# Fitting a helical minibinder to a VOC family protein

This site on a VOC family protein from Bacillota posed a problem of mixed chemistry. Its strands exposed nonpolar side chains, while the surrounding loops and helices carried many glutamates. A binder had to cover the greasy surface while leaving those charges either solvated or paired.

Target sequence: MYQTITTNIMVLSVEETIQFYEEKLGFERILTVPEEGEHFVFAIMKKDNVSIMLQEKQSLIEEYKTLETNHIKPMFTLFITVDNVEKLYEELKDNVEIAKELHQTFYGKPEFAIFDNNQNILTISC

Starting minibinder, 92 residues: EEKLLELLSEGDSEEDRELRRKLYKRILRYIIKYAKYYAAQGYDDDEIKEAVKEARDRFSPEFAELMKEFAGDEDGRERVREELEREEREER

All structures and effects on binding described here came from a computer model's assessment of the interface, not from measurement. Each step was made on the best design so far and compared with it, and mutations were carried forward only where stated.

## The central helices and the target's strands

Step 1 combined A35E and R56Y. Binder A35, in helix 2, had rested on target F42, and binder R56, in helix 3, had formed a salt bridge with target E35. The variant was predicted to bind more weakly and could not be placed reliably. Burying a charge or losing the bridge could each have been responsible.

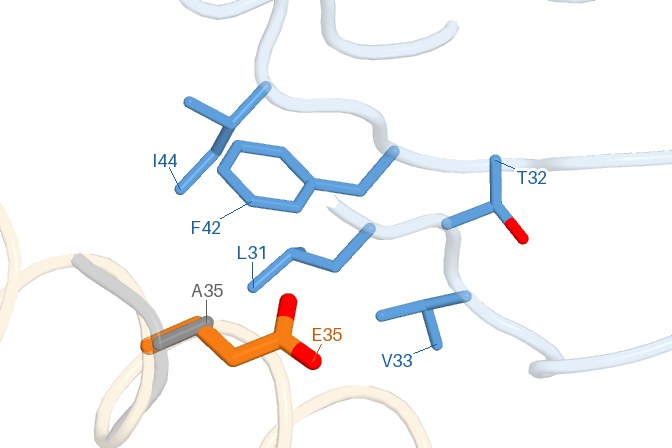
Binder mutation A35E near target L31, V33 and F42, with the old side chain gray, the new one orange and target residues blue. Dashes in these pictures mark polar contacts in a single prediction; the text goes by what most predictions agree on, which may be fewer bonds.

Step 2 made Y24W and K36L in helix 2. Binder Y24 had grazed target P34, whereas K36 had lain against target F42 and M53, hydrogen-bonded to Q55 and paired with E63. The combination was computed to be unfavorable, and no dependable pose emerged. Leucine could mimic lysine's hydrocarbon stem but not its charged tip, a plausible cost, although Y24W may have contributed.

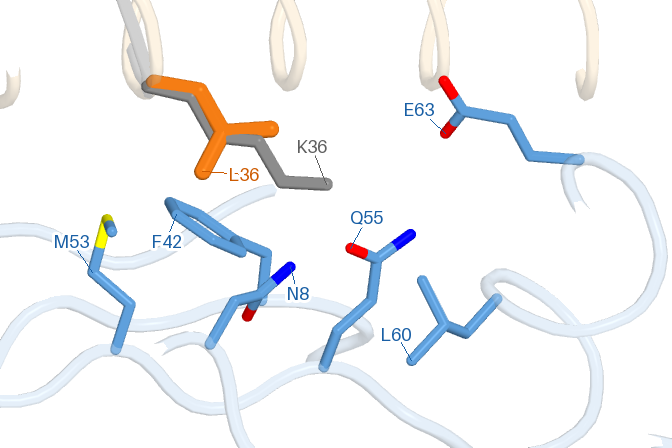
Binder K36L among target F42, M53, Q55 and E63.

In step 3, L28W enlarged a helix 2 leucine that had brushed target V33 and V41. Weaker binding was predicted. The pose was too uncertain to interpret, though the indole may have been too bulky.

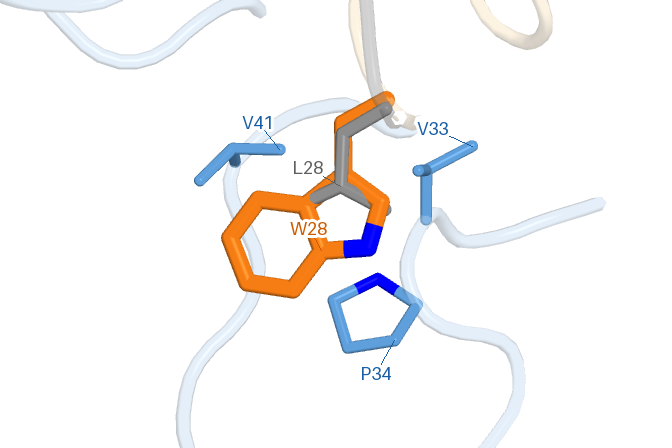
Binder L28W beside target V33, P34 and V41.

Step 4 introduced L19F in helix 2 and E78A in helix 5, at positions without lasting target contacts. The pair was computed to be neutral. Neither replacement engaged the target, which probably explained the indifference.

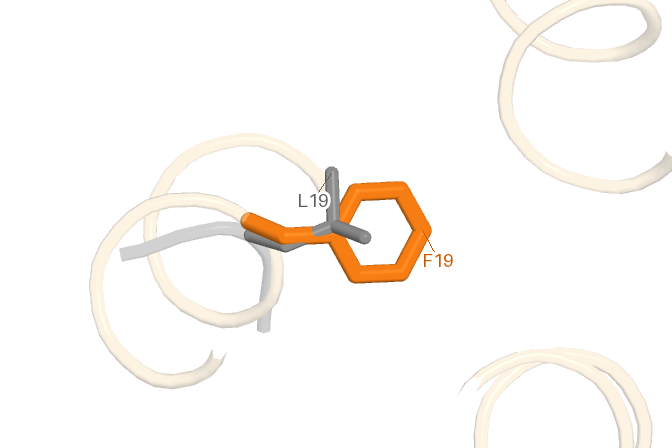
Binder L19F, with no target residue near enough to draw.

Step 5 joined A40G in helix 2 with K53R in helix 3. The backbone of binder A40 had hydrogen-bonded to target T4, while binder K53 had no regular partner. This design was predicted to bind more tightly, and both mutations were kept. Glycine preserved the backbone bond, and the arginine formed a salt bridge with target E35. That new pairing was a likely benefit, though it was not tested alone.

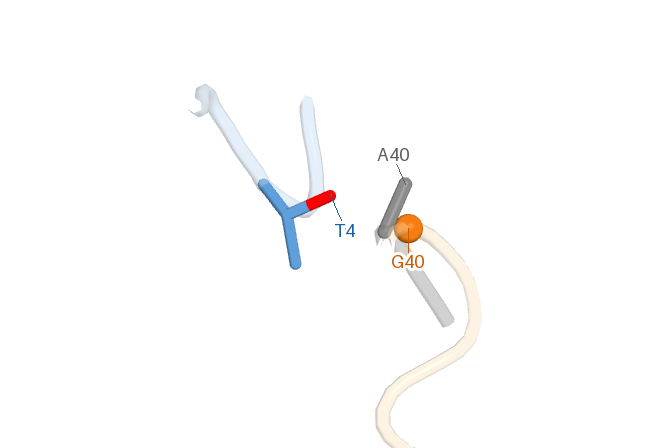
Binder A40G next to target T4.

Step 6 tried L28N and R29I. Binder L28 by then sat against target P34 and V41, and binder R29 just reached target E62. The mutations were computed to be unfavorable. Asparagine contacted target V33 and V41, isoleucine still only skimmed E62, and binder I32 lost target V41. A polar amide may have suited this greasy patch poorly, or the positive charge may have been missed.

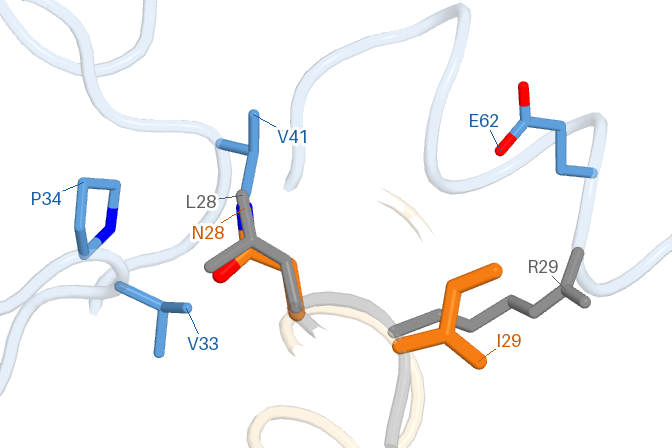
Binder L28N and R29I with target V33, P34, V41 and E62.

Step 7 made A35N and K36M, where both original residues had touched target F42 and the lysine also held target M53, Q55 and E63. Binding was predicted to be far weaker, with no trustworthy placement. As in steps 1 and 2, added size and polarity at binder position 35 or a missing amine at 36 could have been the cause.

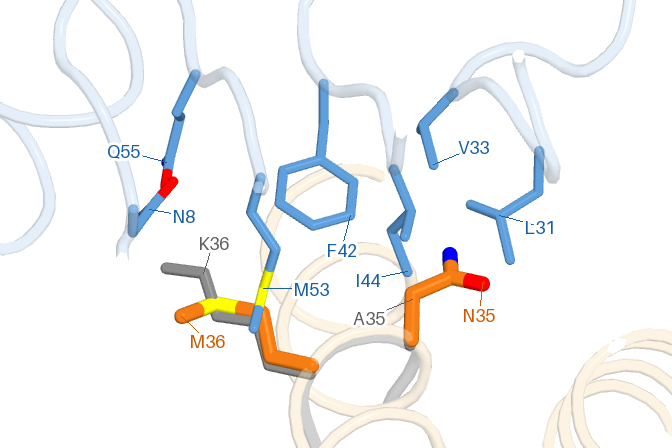
Binder K36M and A35N near target L31, F42, M53 and Q55.

## Helices 4 and 5 along the rim

Step 8, E88H, replaced a helix 5 glutamate that had no persistent target contact. It was computed to be favorable and was carried forward. The histidine found no partner either, but the pose shifted: binder R29 paired with target E62, binder I48 met target L31, and binder M67 met target E36. The benefit therefore seemed indirect, and the contacts did not explain the shift.

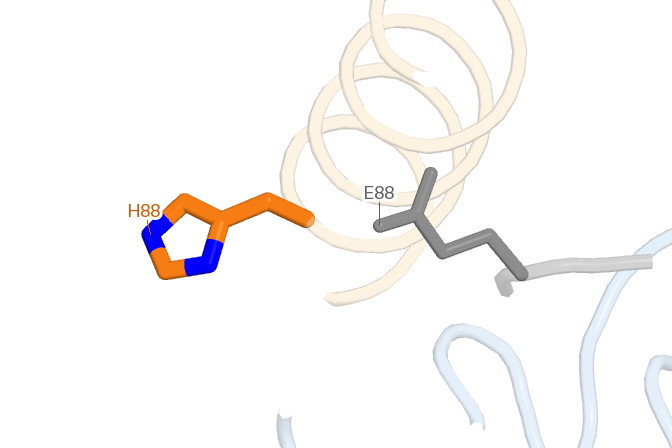
Binder E88H, with the old binder overlaid on the new pose and no target residue in range.

Step 9 paired E83L with E90N. Binder E83 had leaned on target L12 and formed a salt bridge with K57, while binder E90 had lightly touched target N70 and H71. The variant was predicted to bind more weakly. Both positions disengaged, the pose moved, and binder I48 and M67 lost their packing. Removing the acid opposite target K57 was one plausible cause.

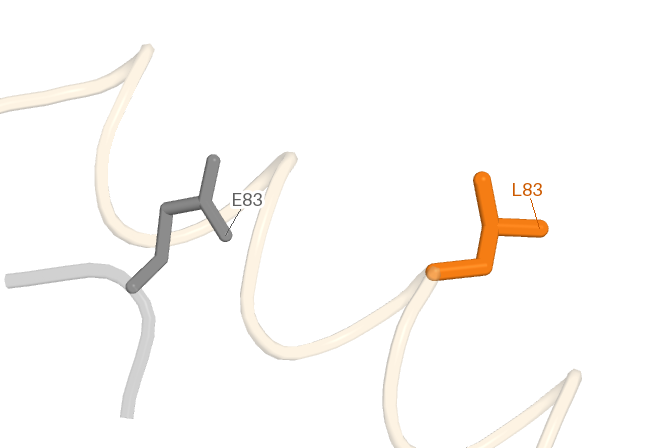
Binder E83L, with the old binder superimposed on the new pose and no target residue nearby.

Step 10 brought in V52I and A71R. Binder V52 had rested on target L31, and A71, in helix 4, had made backbone-to-backbone hydrogen bonds with target E38 and H39. The pair was computed to be strongly unfavorable. Isoleucine only grazed target L31, arginine left the loop, and binder M67 and E87 also lost contacts. Extra bulk at either position may have prevented a close approach.

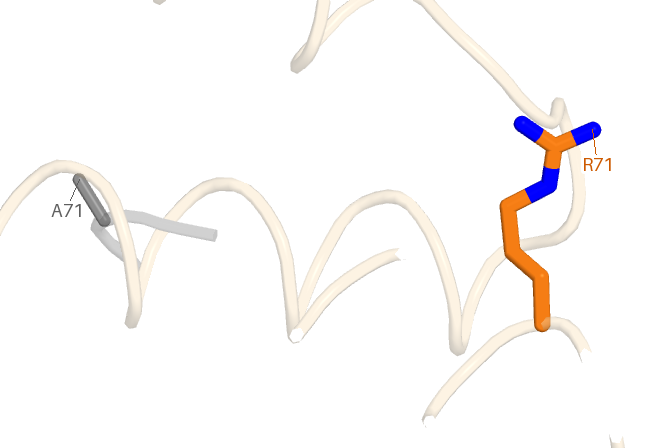
Binder A71R, with the old binder laid over the new pose and no target residue drawn.

In step 11, E83A and E87A shortened two helix 5 glutamates. The first had engaged target L12 and K57; the second had lain against target H71 and hydrogen-bonded to the backbone of I72. Weaker binding was predicted. Neither alanine held the target, and binder V80 and L84 came away from target S13 and L12, suggesting that one or both acids had secured this helix.

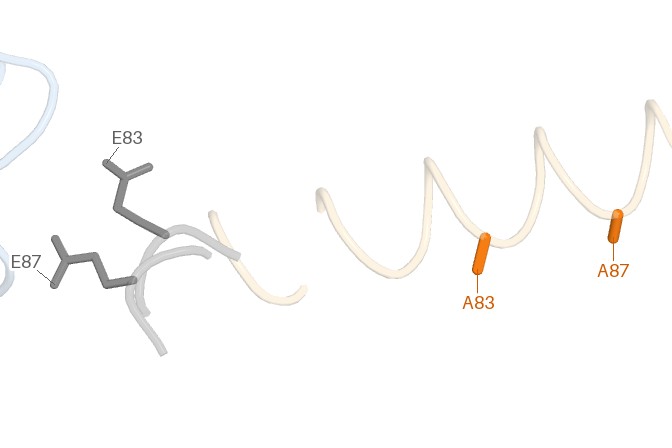
Binder E87A and E83A, with the old binder aligned to the new pose and no target residue in range.

Step 12 made E87L alone, altering the binder residue that met target H71 and I72. This design was predicted to bind much more weakly. Leucine made no stable contact, and the shifted pose cost binder R29 its salt bridge and I48 and M67 some packing. The glutamate apparently helped orient the whole binder, a role a nonpolar side chain could not fill.

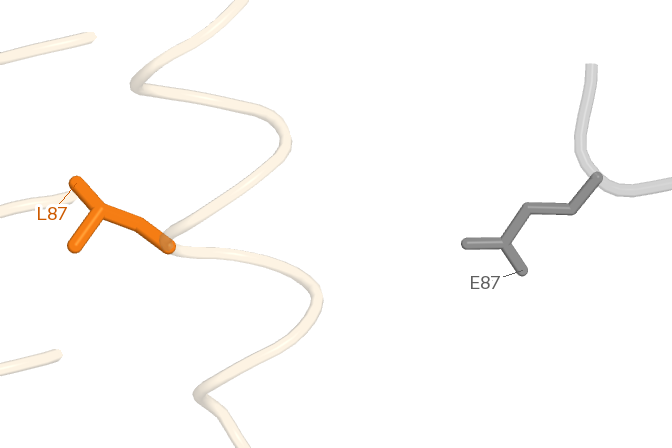
Binder E87L, with the old binder overlaid on the new pose and no target residue nearby.

## The strand edges and their surroundings

Step 13, K49R, exchanged a helix 3 lysine that had lain along target I30. Predicted binding was essentially unchanged, so lysine stayed. Arginine kept the packing and added a hydrogen bond to the backbone of target I30, perhaps merely replacing one made by water.

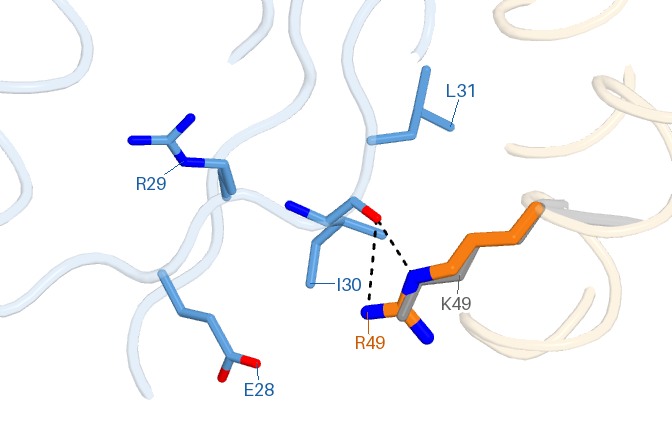
Binder K49R beside target E28, R29, I30 and L31.

Step 14 combined A39Y and R81Y. Binder A39 had scarcely reached target I44 and M53, and binder R81 had no lasting partner. The pair was computed to be neutral. Binder Y39 covered target T6, I44, S51 and M53 and hydrogen-bonded to S51, while binder Y81 stayed free. Contacts lost at binder G40, I48 and K49 may have cancelled the gain.

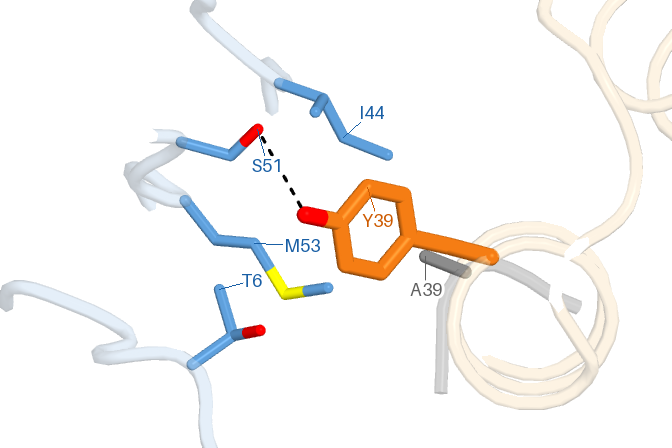
Binder A39Y with target T6, I44, S51 and M53.

Step 15 tried L28A and E87R. The leucine had nestled among target V33, P34 and V41, and the glutamate had held target H71 and I72. Much weaker binding was predicted. Both positions lost touch, the binder moved, and its I48 and M67 lost their packing. Losing the glutamate might have sufficed, given step 12, leaving alanine's share unclear.

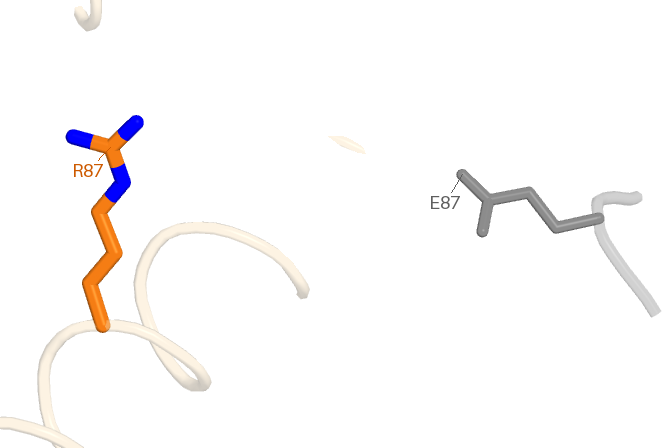
Binder E87R, with the old binder superimposed on the new pose and no target residue drawn.

Step 16 coupled K49Q with E87L, changing the binder residues that met target I30 and target H71 and I72, respectively. The combination was computed to be unfavorable. Glutamine traded packing for a bond to the backbone of target I30, leucine had no partner, and binder V80, E83 and L84 lost contacts. E87L was the likelier cause, judging from its effect alone.

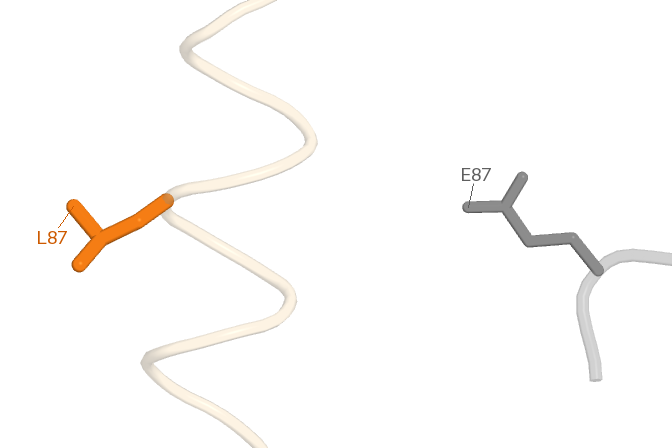
Binder E87L, with the old binder aligned to the new pose and no target residue in range.

Step 17 made R53L and A71L. Binder R53 had paired with target E35, and binder A71 had bonded to the backbone of target E38 and H39. The variant was predicted to bind far more weakly. Those interactions vanished, and a shift in pose removed contacts at binder L28, R29 and M67. Both mutations plausibly loosened the hold on this acidic loop.

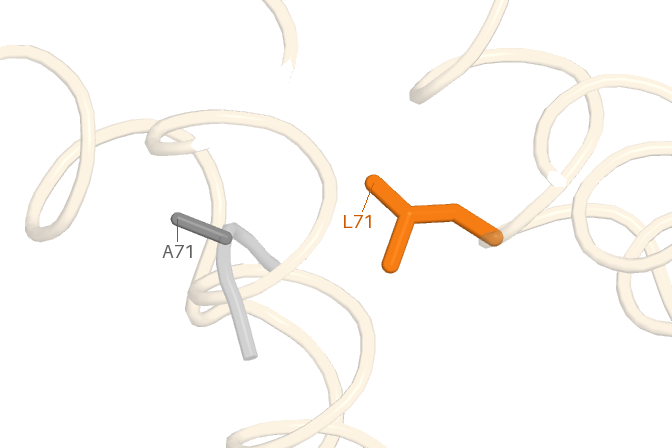
Binder A71L, with the old binder laid over the new pose and no target residue nearby.

In step 18, L28F placed a ring where leucine had contacted target V33, P34 and V41. The mutation was computed to be strongly unfavorable. Phenylalanine touched the same residues, but the binder shifted: its K25 replaced R29 opposite target E62, and its I48 and M67 lost packing. Together with L28W, this suggested that aromatic bulk here disturbed the wider fit.

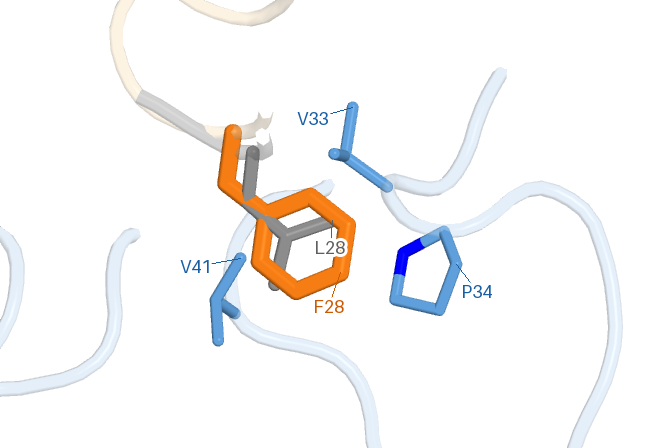
Binder L28F beside target V33, P34 and V41.

Step 19 introduced K25R and A39H in helix 2. Binder K25 had lacked a steady partner, and A39 had only brushed target I44 and M53. Tighter binding was predicted, and both were kept. The arginine lay against target Q58 and formed a salt bridge with E62, while the histidine covered target T6, I44 and M53 and hydrogen-bonded to T6. Binder R79 gained contacts with target H39 and E56, although binder E87 lost its bond to target I72. Unlike the tyrosine variant, this one filled the space while retaining the bond to target T4, but either mutation could have supplied the benefit.

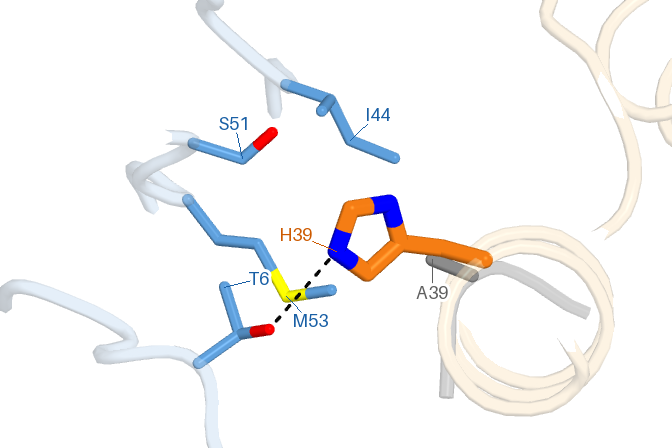
Binder A39H with target T6, I44, S51 and M53.

## The interface as a whole

The best design overall carried K25R, A39H, A40G, K53R and E88H. It was predicted to bind far more tightly than the start, with a confidently modelled interface.

Final sequence: EEKLLELLSEGDSEEDRELRRKLYRRILRYIIKYAKYYHGQGYDDDEIKEAVREARDRFSPEFAELMKEFAGDEDGRERVREELEREHREER

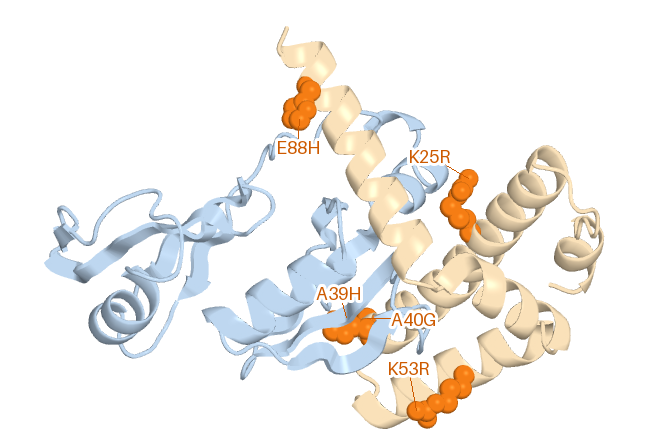
The final complex, with the target pale blue, the binder pale orange and side chains that differ from the start as orange spheres.

The predictions favored a modestly sized nonpolar center, with binder L28, I31, I32, A35 and V52 covering target L31, V33, P34, V41 and F42. Beside it, binder K36 and H39 combined packing with polar bonds. Around the rim, they favored complementary side chains: binder arginines 25 and 29 at target E62, binder arginines 53 and 56 at target E35, and binder glutamates 83 and 87 at target K57 and H71. A small residue at binder position 71 appeared to permit backbone pairing with the target loop.

The clearest things to avoid in the binder were an aromatic ring at 28 and leucine in place of E87. Paired mutations also argued, less directly, against a small or polar residue at 28, a larger polar residue at 35, bulk at 71, and removing the charge at 36, 53 or 83.